Biochemist: What surface does the binder cover on this target, a sterol-binding protein from Alphaproteobacteria?

Structural biologist: A largely hydrophobic one, formed by several helices and some strand residues, with polar groups at its rim. The binder is an 85-residue minibinder with three helices.

Biochemist: Here are the sequences.

Target: MTNEEIITKLQEAVTKAGGLDKSVKFDFGDDGVVLASGSEVSGEDGDADCTISVAKDDFIALASGNLDPMMAFMSGKLKVAGDMSVAMGLQKLFSNM

Starting binder: MSEELKKLKELIKIALDIIDKTLEFIKGKSSDTSKKWKKHAKKQKKFLKKVKKKDKFSEKSIKELIEFALIIIIAFIIFVVLNSN

Structure prediction before any mutation:
Amino acid sequence: MTNEEIITKLQEAVTKAGGLDKSVKFDFGDDGVVLASGSEVSGEDGDADCTISVAKDDFIALASGNLDPMMAFMSGKLKVAGDMSVAMGLQKLFSNM
Amino acid sequence: MSEELKKLKELIKIALDIIDKTLEFIKGKSSDTSKKWKKHAKKQKKFLKKVKKKDKFSEKSIKELIEFALIIIIAFIIFVVLNSN
């Protein structure tokens, strides 16, 4: 799964939610970033209110169900830094399911 | 109730809501991914319900559980966003 495919799917979700109040960045390290700010999702790096650090392979494994979220936390594969109130804003992504 | 405990309880409430919505999202789906995520969702729901009912925590446990609740929220969002058609 390419960063462009991830951007497309996240953009669809952000658009349906009416935008995000706070910015969030998925930091894949050497594999690049996906930054969601307001109503826009892009692969351009920048400052974000909350940064989610995860290897791209682990991100894909989470999405496919091959990585248990509890194990991702306990092994340190998924890390969150910055404004943790972003979690409340991310709830909006479920609003148009 | 301490300020951090209030934050933990609020995050658990959000996480449980997201888990319930995720279970509804995968309802009637039979893919291997959906089956695996149904198991994850049910396991995390049971754990978070137990945490929600507790009245006493150490300061260290509250901080770890806050981080855990955030990771759960993010992981479920990753699943739903990438598996939407």

What is the evidence?

Structural biologist: Structures and outcomes alike are computed, not measured. Each design is compared with the working design, the best so far, and every substitution is in the binder.

Biochemist: What does p.His40Asn do in helix 2?

Structural biologist: It is predicted to weaken binding. His40 hydrogen-bonds to the target's Gly65 backbone and rests against its Asp68 and Pro69. Asparagine keeps only Pro69, probably because it is too short to span this stretch.

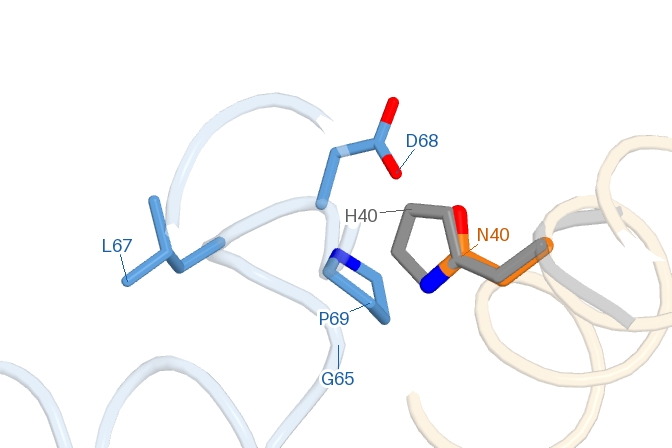
Binder p.His40Asn near target Gly65, Asp68 and Pro69, with the old side chain gray, the new one orange and target residues blue. These views use one predicted model apiece and draw its polar contacts as dashes; the description keeps to bonds found in a majority of the models.

Biochemist: And p.Trp37Asn, a turn away?

Structural biologist: Predicted binding is greatly reduced. Trp37 donates a hydrogen bond to the target's Leu62 backbone and covers its Leu62, Gly65 and Pro69. With asparagine, no reliable binding arrangement emerges, suggesting that the broad indole ring is an anchor.

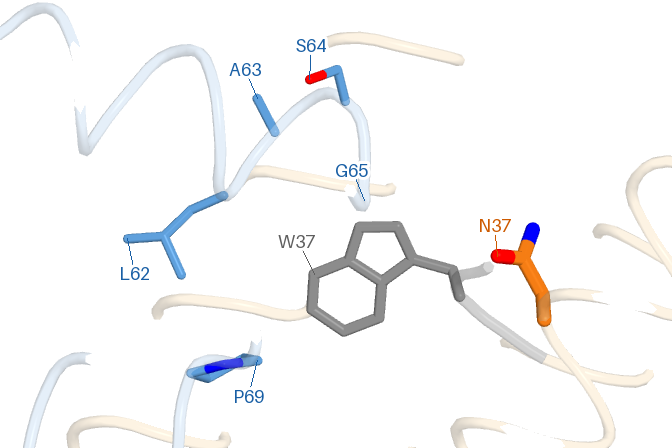
Binder p.Trp37Asn near target Leu62, Gly65 and Pro69.

Biochemist: What about p.Lys21Asp, p.Lys36Ser and p.Asn83His together?

Structural biologist: That design ranks lower. Binder residue 21, in helix 1, still touches target Phe94, but Ser36 loses lysine's hydrogen bond to target Asn66, and His83, ending helix 3, loses asparagine's bond to the target's Ala63 backbone. Either loss could contribute.

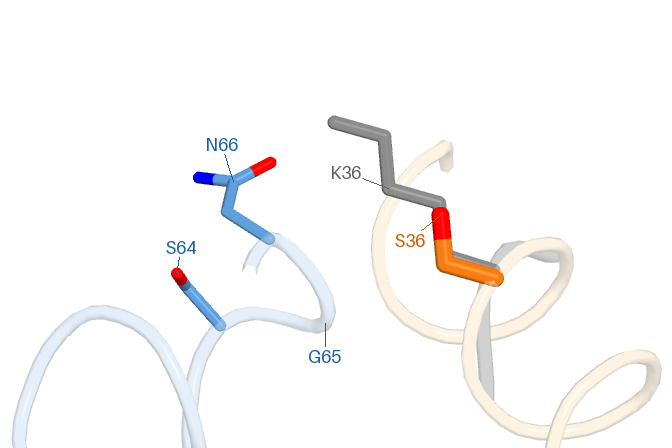
Binder p.Lys36Ser near target Ser64, Gly65 and Asn66.

Biochemist: How does p.Leu70Glu fare in helix 3?

Structural biologist: Predicted binding is essentially unchanged, so Leu70 stays. Both side chains lie against target Met84. Perhaps glutamate's methylenes maintain the contact while its charge stays in water.

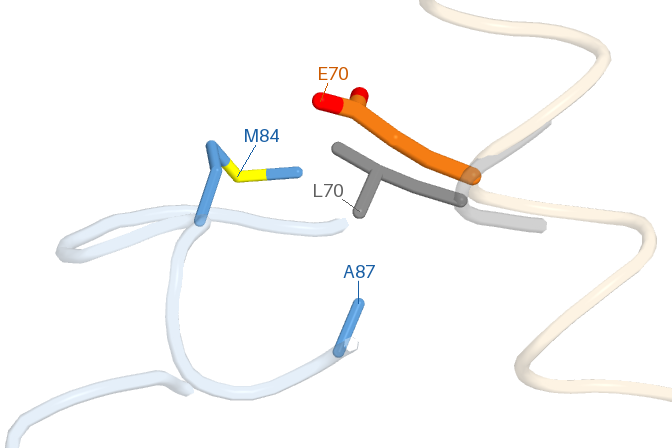
Binder p.Leu70Glu near target Met84 and Ala87.

Biochemist: Suppose we combine p.Lys21Glu, p.Ile74Lys and p.Asn83Leu.

Structural biologist: The result is expected to be a much weaker binder. Ile74 nestles against target Ile52 and Val80. Lysine keeps both and reaches target Cys50, but burying a charge there is probably costly. Leu83 also gives up the bond to target Ala63, while Glu21 keeps target Phe94, so no single substitution can be blamed.

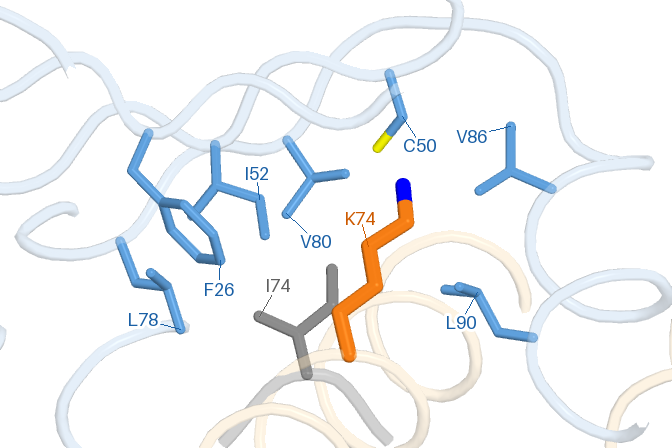
Binder p.Ile74Lys near target Cys50, Ile52 and Val80.

Biochemist: What happens with p.Leu82Met, near the end of helix 3?

Structural biologist: It is predicted to strengthen binding, and Met82 enters the working design. Leucine and methionine touch the same target residues: Met1, Ile6, Lys9, Phe59 and Ala63. The flexible, unbranched chain may let the helix settle better, since binder Ile74 gains target Leu78 and binder Ile78 gains target Leu62.

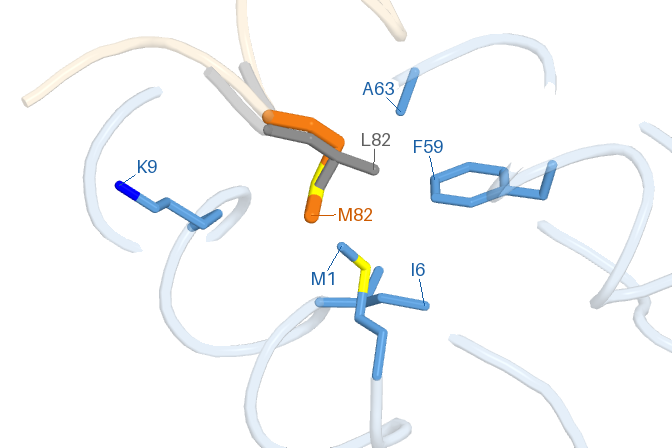
Binder p.Leu82Met among target Met1, Ile6, Lys9, Phe59 and Ala63.

Biochemist: And p.Ile77Leu, on the same helix?

Structural biologist: Predicted binding is improved, so Leu77 is carried forward too. It keeps isoleucine's contacts with target Leu90 and Phe94 and adds Leu93, while binder Phe76 now meets that same Phe94. Branching farther from the backbone seems to suit this nonpolar patch, and leucine generally favors helices.

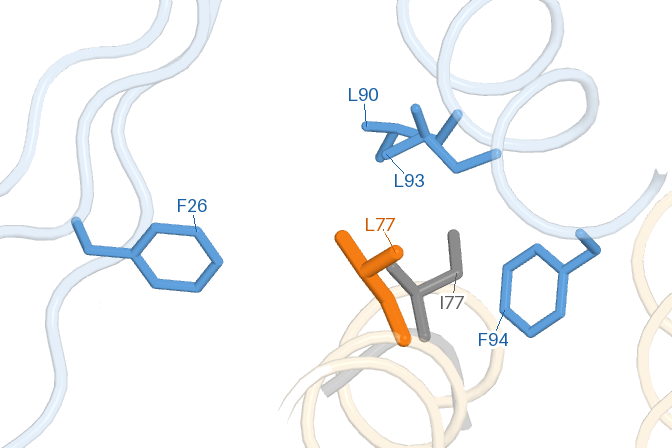
Binder p.Ile77Leu near target Leu90, Leu93 and Phe94.

Biochemist: Does reversing a charge with p.Glu64Arg matter?

Structural biologist: The design ranks about the same and is not kept. Glutamate only grazes target Phe73, whereas arginine lies against it, but binder Ile14 loses target Met88. Charge seems to matter little at this edge.

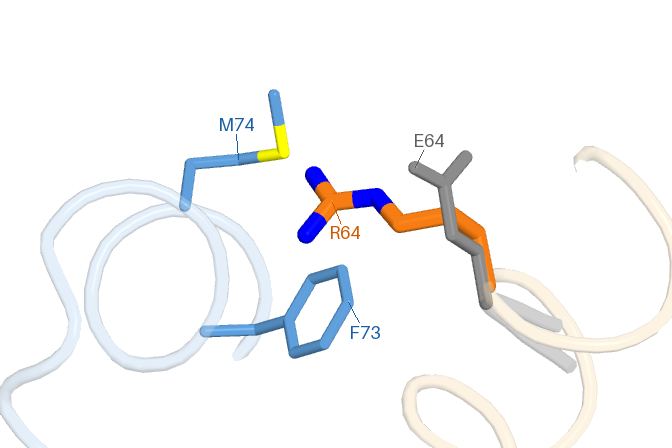
Binder p.Glu64Arg near target Phe73 and Met74.

Biochemist: What about p.Ala75Lys, midway along helix 3?

Structural biologist: It is predicted to weaken binding severely. Ala75 sits against target Pro69. Lysine also reaches target Leu62, but binder Trp37 loses its hydrogen bond to that residue, and both Trp37 and binder His40 lose target Pro69. The long, charged chain apparently crowds helix 2 out of place.

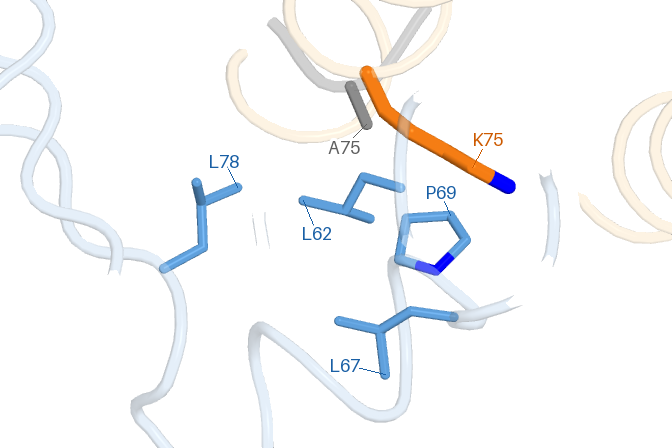
Binder p.Ala75Lys near target Leu62, Leu67, Pro69 and Leu78.

Biochemist: How do p.Leu11Met, p.Phe68Trp and p.Ile73Gly do together?

Structural biologist: They rank far lower. Met11 firms up a marginal contact with target Ala87, and Trp68 keeps phenylalanine's partners, target Met70 and Phe73. Gly73, however, loses isoleucine's contact with target Leu90, and glycine can destabilize a helix. That is a plausible cause, though it is not isolated.

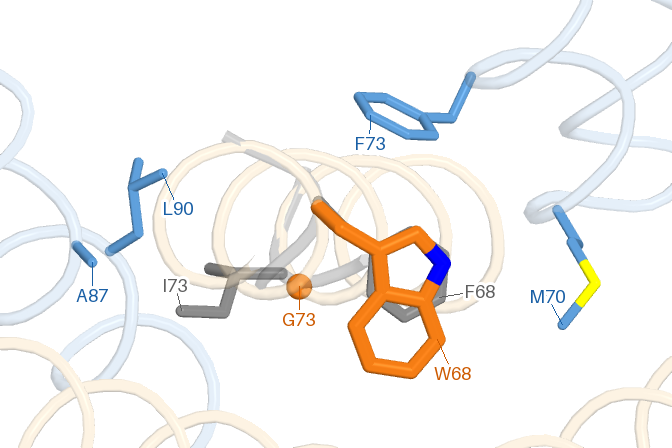
Binder p.Phe68Trp and p.Ile73Gly near target Met70, Phe73, Ala87 and Leu90.

Biochemist: And p.Trp37Leu with p.Phe47Tyr and p.Ile71Leu?

Structural biologist: Predicted binding is sharply reduced. Leu37 makes no lasting contact and cannot supply tryptophan's hydrogen bond. Tyr47 lies closer against target Met70, while Leu71 keeps target Phe73, Leu78 and Val80 but loses Lys79. Given the result with asparagine, removing the indole is the likeliest cause.

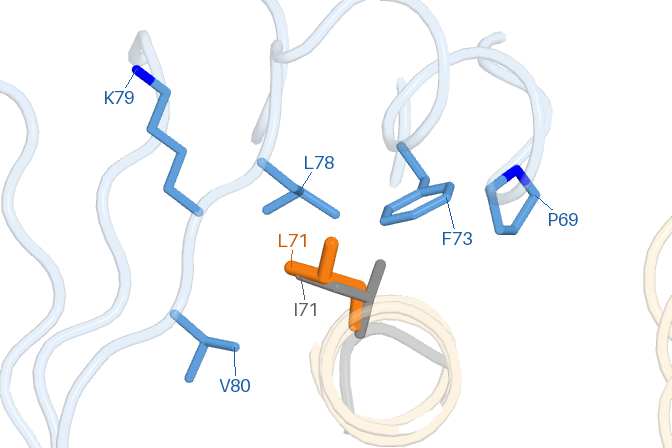
Binder p.Ile71Leu near target Phe73, Leu78, Lys79 and Val80.

Biochemist: What does p.Met82Trp do?

Structural biologist: It is expected to make a weaker binder. Tryptophan keeps most of methionine's partners but trades target Phe59 for Glu5. The rigid ring may be too bulky to sit as deeply as methionine or leucine.

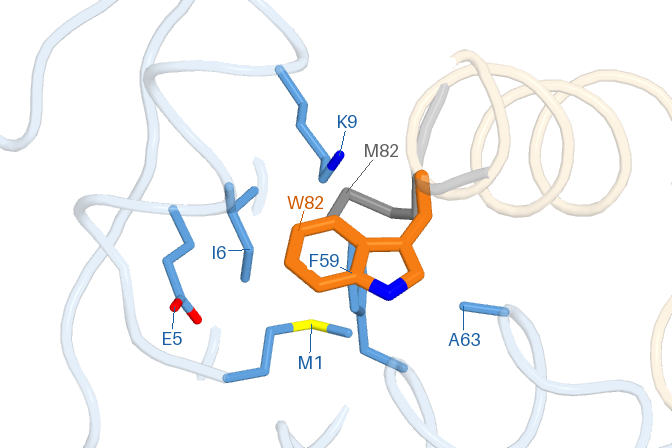
Binder p.Met82Trp near target Glu5, Ile6, Lys9 and Phe59.

Biochemist: Take p.Lys43Glu, p.Phe76Tyr and p.Leu77Phe as a set.

Structural biologist: The set is predicted to weaken binding. Glu43 loses lysine's salt bridge to target Asp68 and may be repelled by it. Tyr76 touches target Pro69 instead of Phe94. Phe77 adds target Leu10 and Phe26, yet binder Trp37 loses its hydrogen bond. The individual effects cannot be separated.

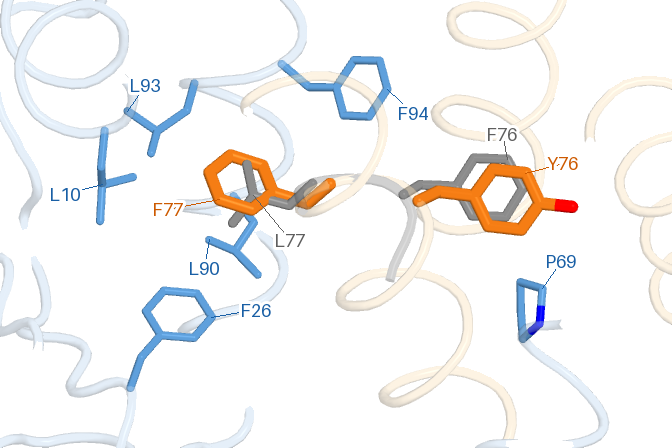
Binder p.Leu77Phe and p.Phe76Tyr near target Leu10, Phe26, Pro69 and Phe94.

Biochemist: What about p.Phe68Tyr alone?

Structural biologist: Predicted binding is about the same, and Phe68 stays. Either ring lies against target Met70 and Phe73, so the hydroxyl appears to be tolerated without adding anything.

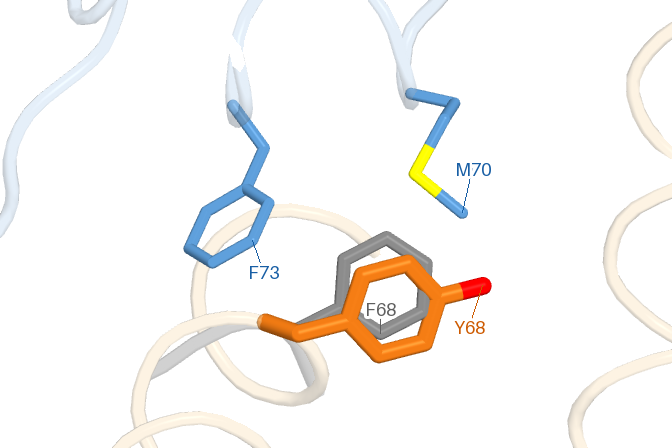
Binder p.Phe68Tyr near target Met70 and Phe73.

Biochemist: And p.Ile18Glu, in helix 1?

Structural biologist: It ranks lower. Ile18 touches target Gln91 and Phe94, whereas glutamate keeps only Phe94, and binder Ile73 loses target Leu90. A carboxylate is probably a poor replacement for hydrocarbon beside that aromatic ring.

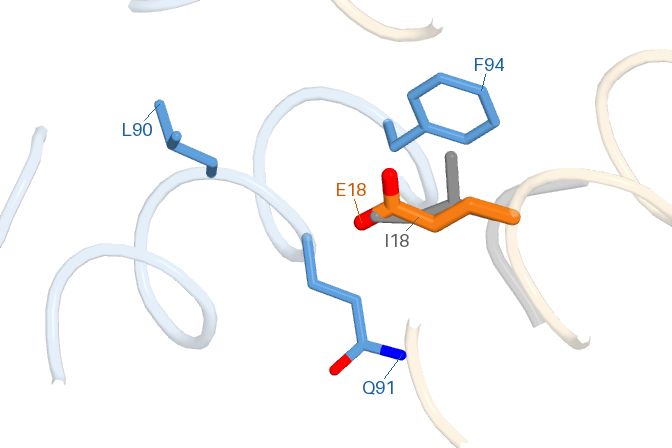
Binder p.Ile18Glu near target Leu90, Gln91 and Phe94.

Biochemist: What comes of p.Gln44Ala, p.Glu64Met and p.Ile66Gln?

Structural biologist: Predicted binding is improved, and all three join the working design. Ala44 gives up glutamine's hydrogen bond to target Asp68 and only brushes target Met70. Met64 lies against target Phe73, and Gln66 keeps isoleucine's contact with target Met84. Binder His40 and Lys43 gain contacts with target Gly65 and Met70, respectively, so helix 2 may sit closer. The contacts don't reveal which substitution helps.

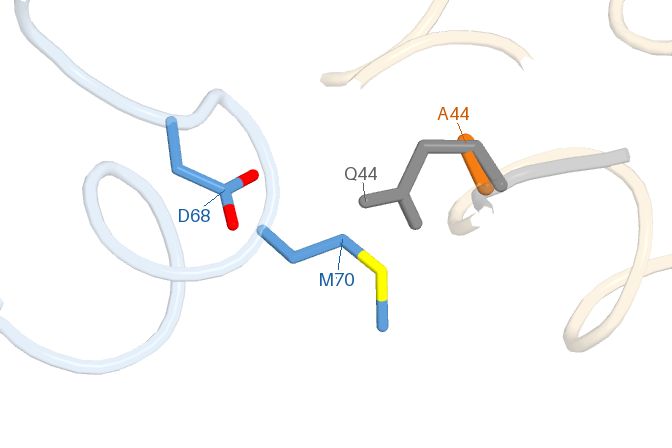
Binder p.Gln44Ala near target Asp68 and Met70.

Biochemist: Which design is best overall?

Structural biologist: That one, carrying p.Gln44Ala, p.Glu64Met, p.Ile66Gln, p.Ile77Leu and p.Leu82Met. It is expected to be a much stronger binder than the starting design, and its interface is confidently predicted.

Final binder: MSEELKKLKELIKIALDIIDKTLEFIKGKSSDTSKKWKKHAKKAKKFLKKVKKKDKFSEKSIKMLQEFALIIIIAFLIFVVMNSN

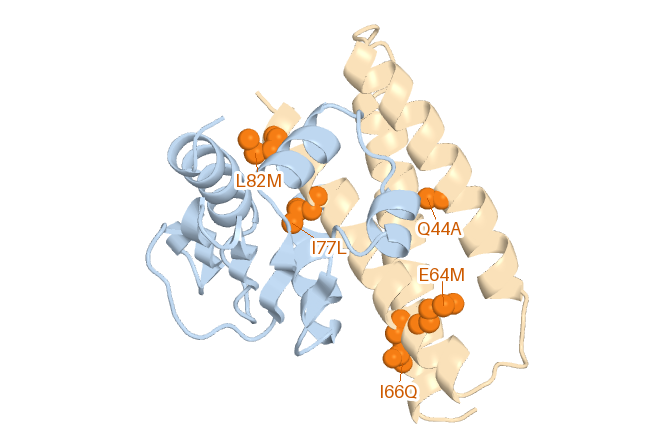
The final complex, with the target pale blue, the binder pale orange and side chains that differ from the start as orange spheres.

Biochemist: So what does this target want from a binder?

Structural biologist: The predictions favor a closely fitted, nonpolar helix 3. Binder Leu77 suits the target's Leu90, Leu93 and Phe94, and flexible Met82 suits the pocket by its Ile6 and Phe59. Isoleucines at binder positions 71, 73, 74 and 78 fill out this core, with a small alanine at 75 and nonpolar Ile18 alongside.

On helix 2, they favor Trp37 and His40, which combine ring packing with hydrogen bonds to the target's backbone. Binder Lys36, Lys43 and Asn83 supply polar contacts that seem worth keeping, though none is changed alone. Binder positions 64 and 70 tolerate charge, and 68 accepts phenylalanine or tyrosine.

The predictions argue against shrinking binder residues 37 or 40, putting tryptophan at 82, or placing glutamate at 18 or lysine at 75. Less certainly, they disfavor lysine at 74 and glycine at 73.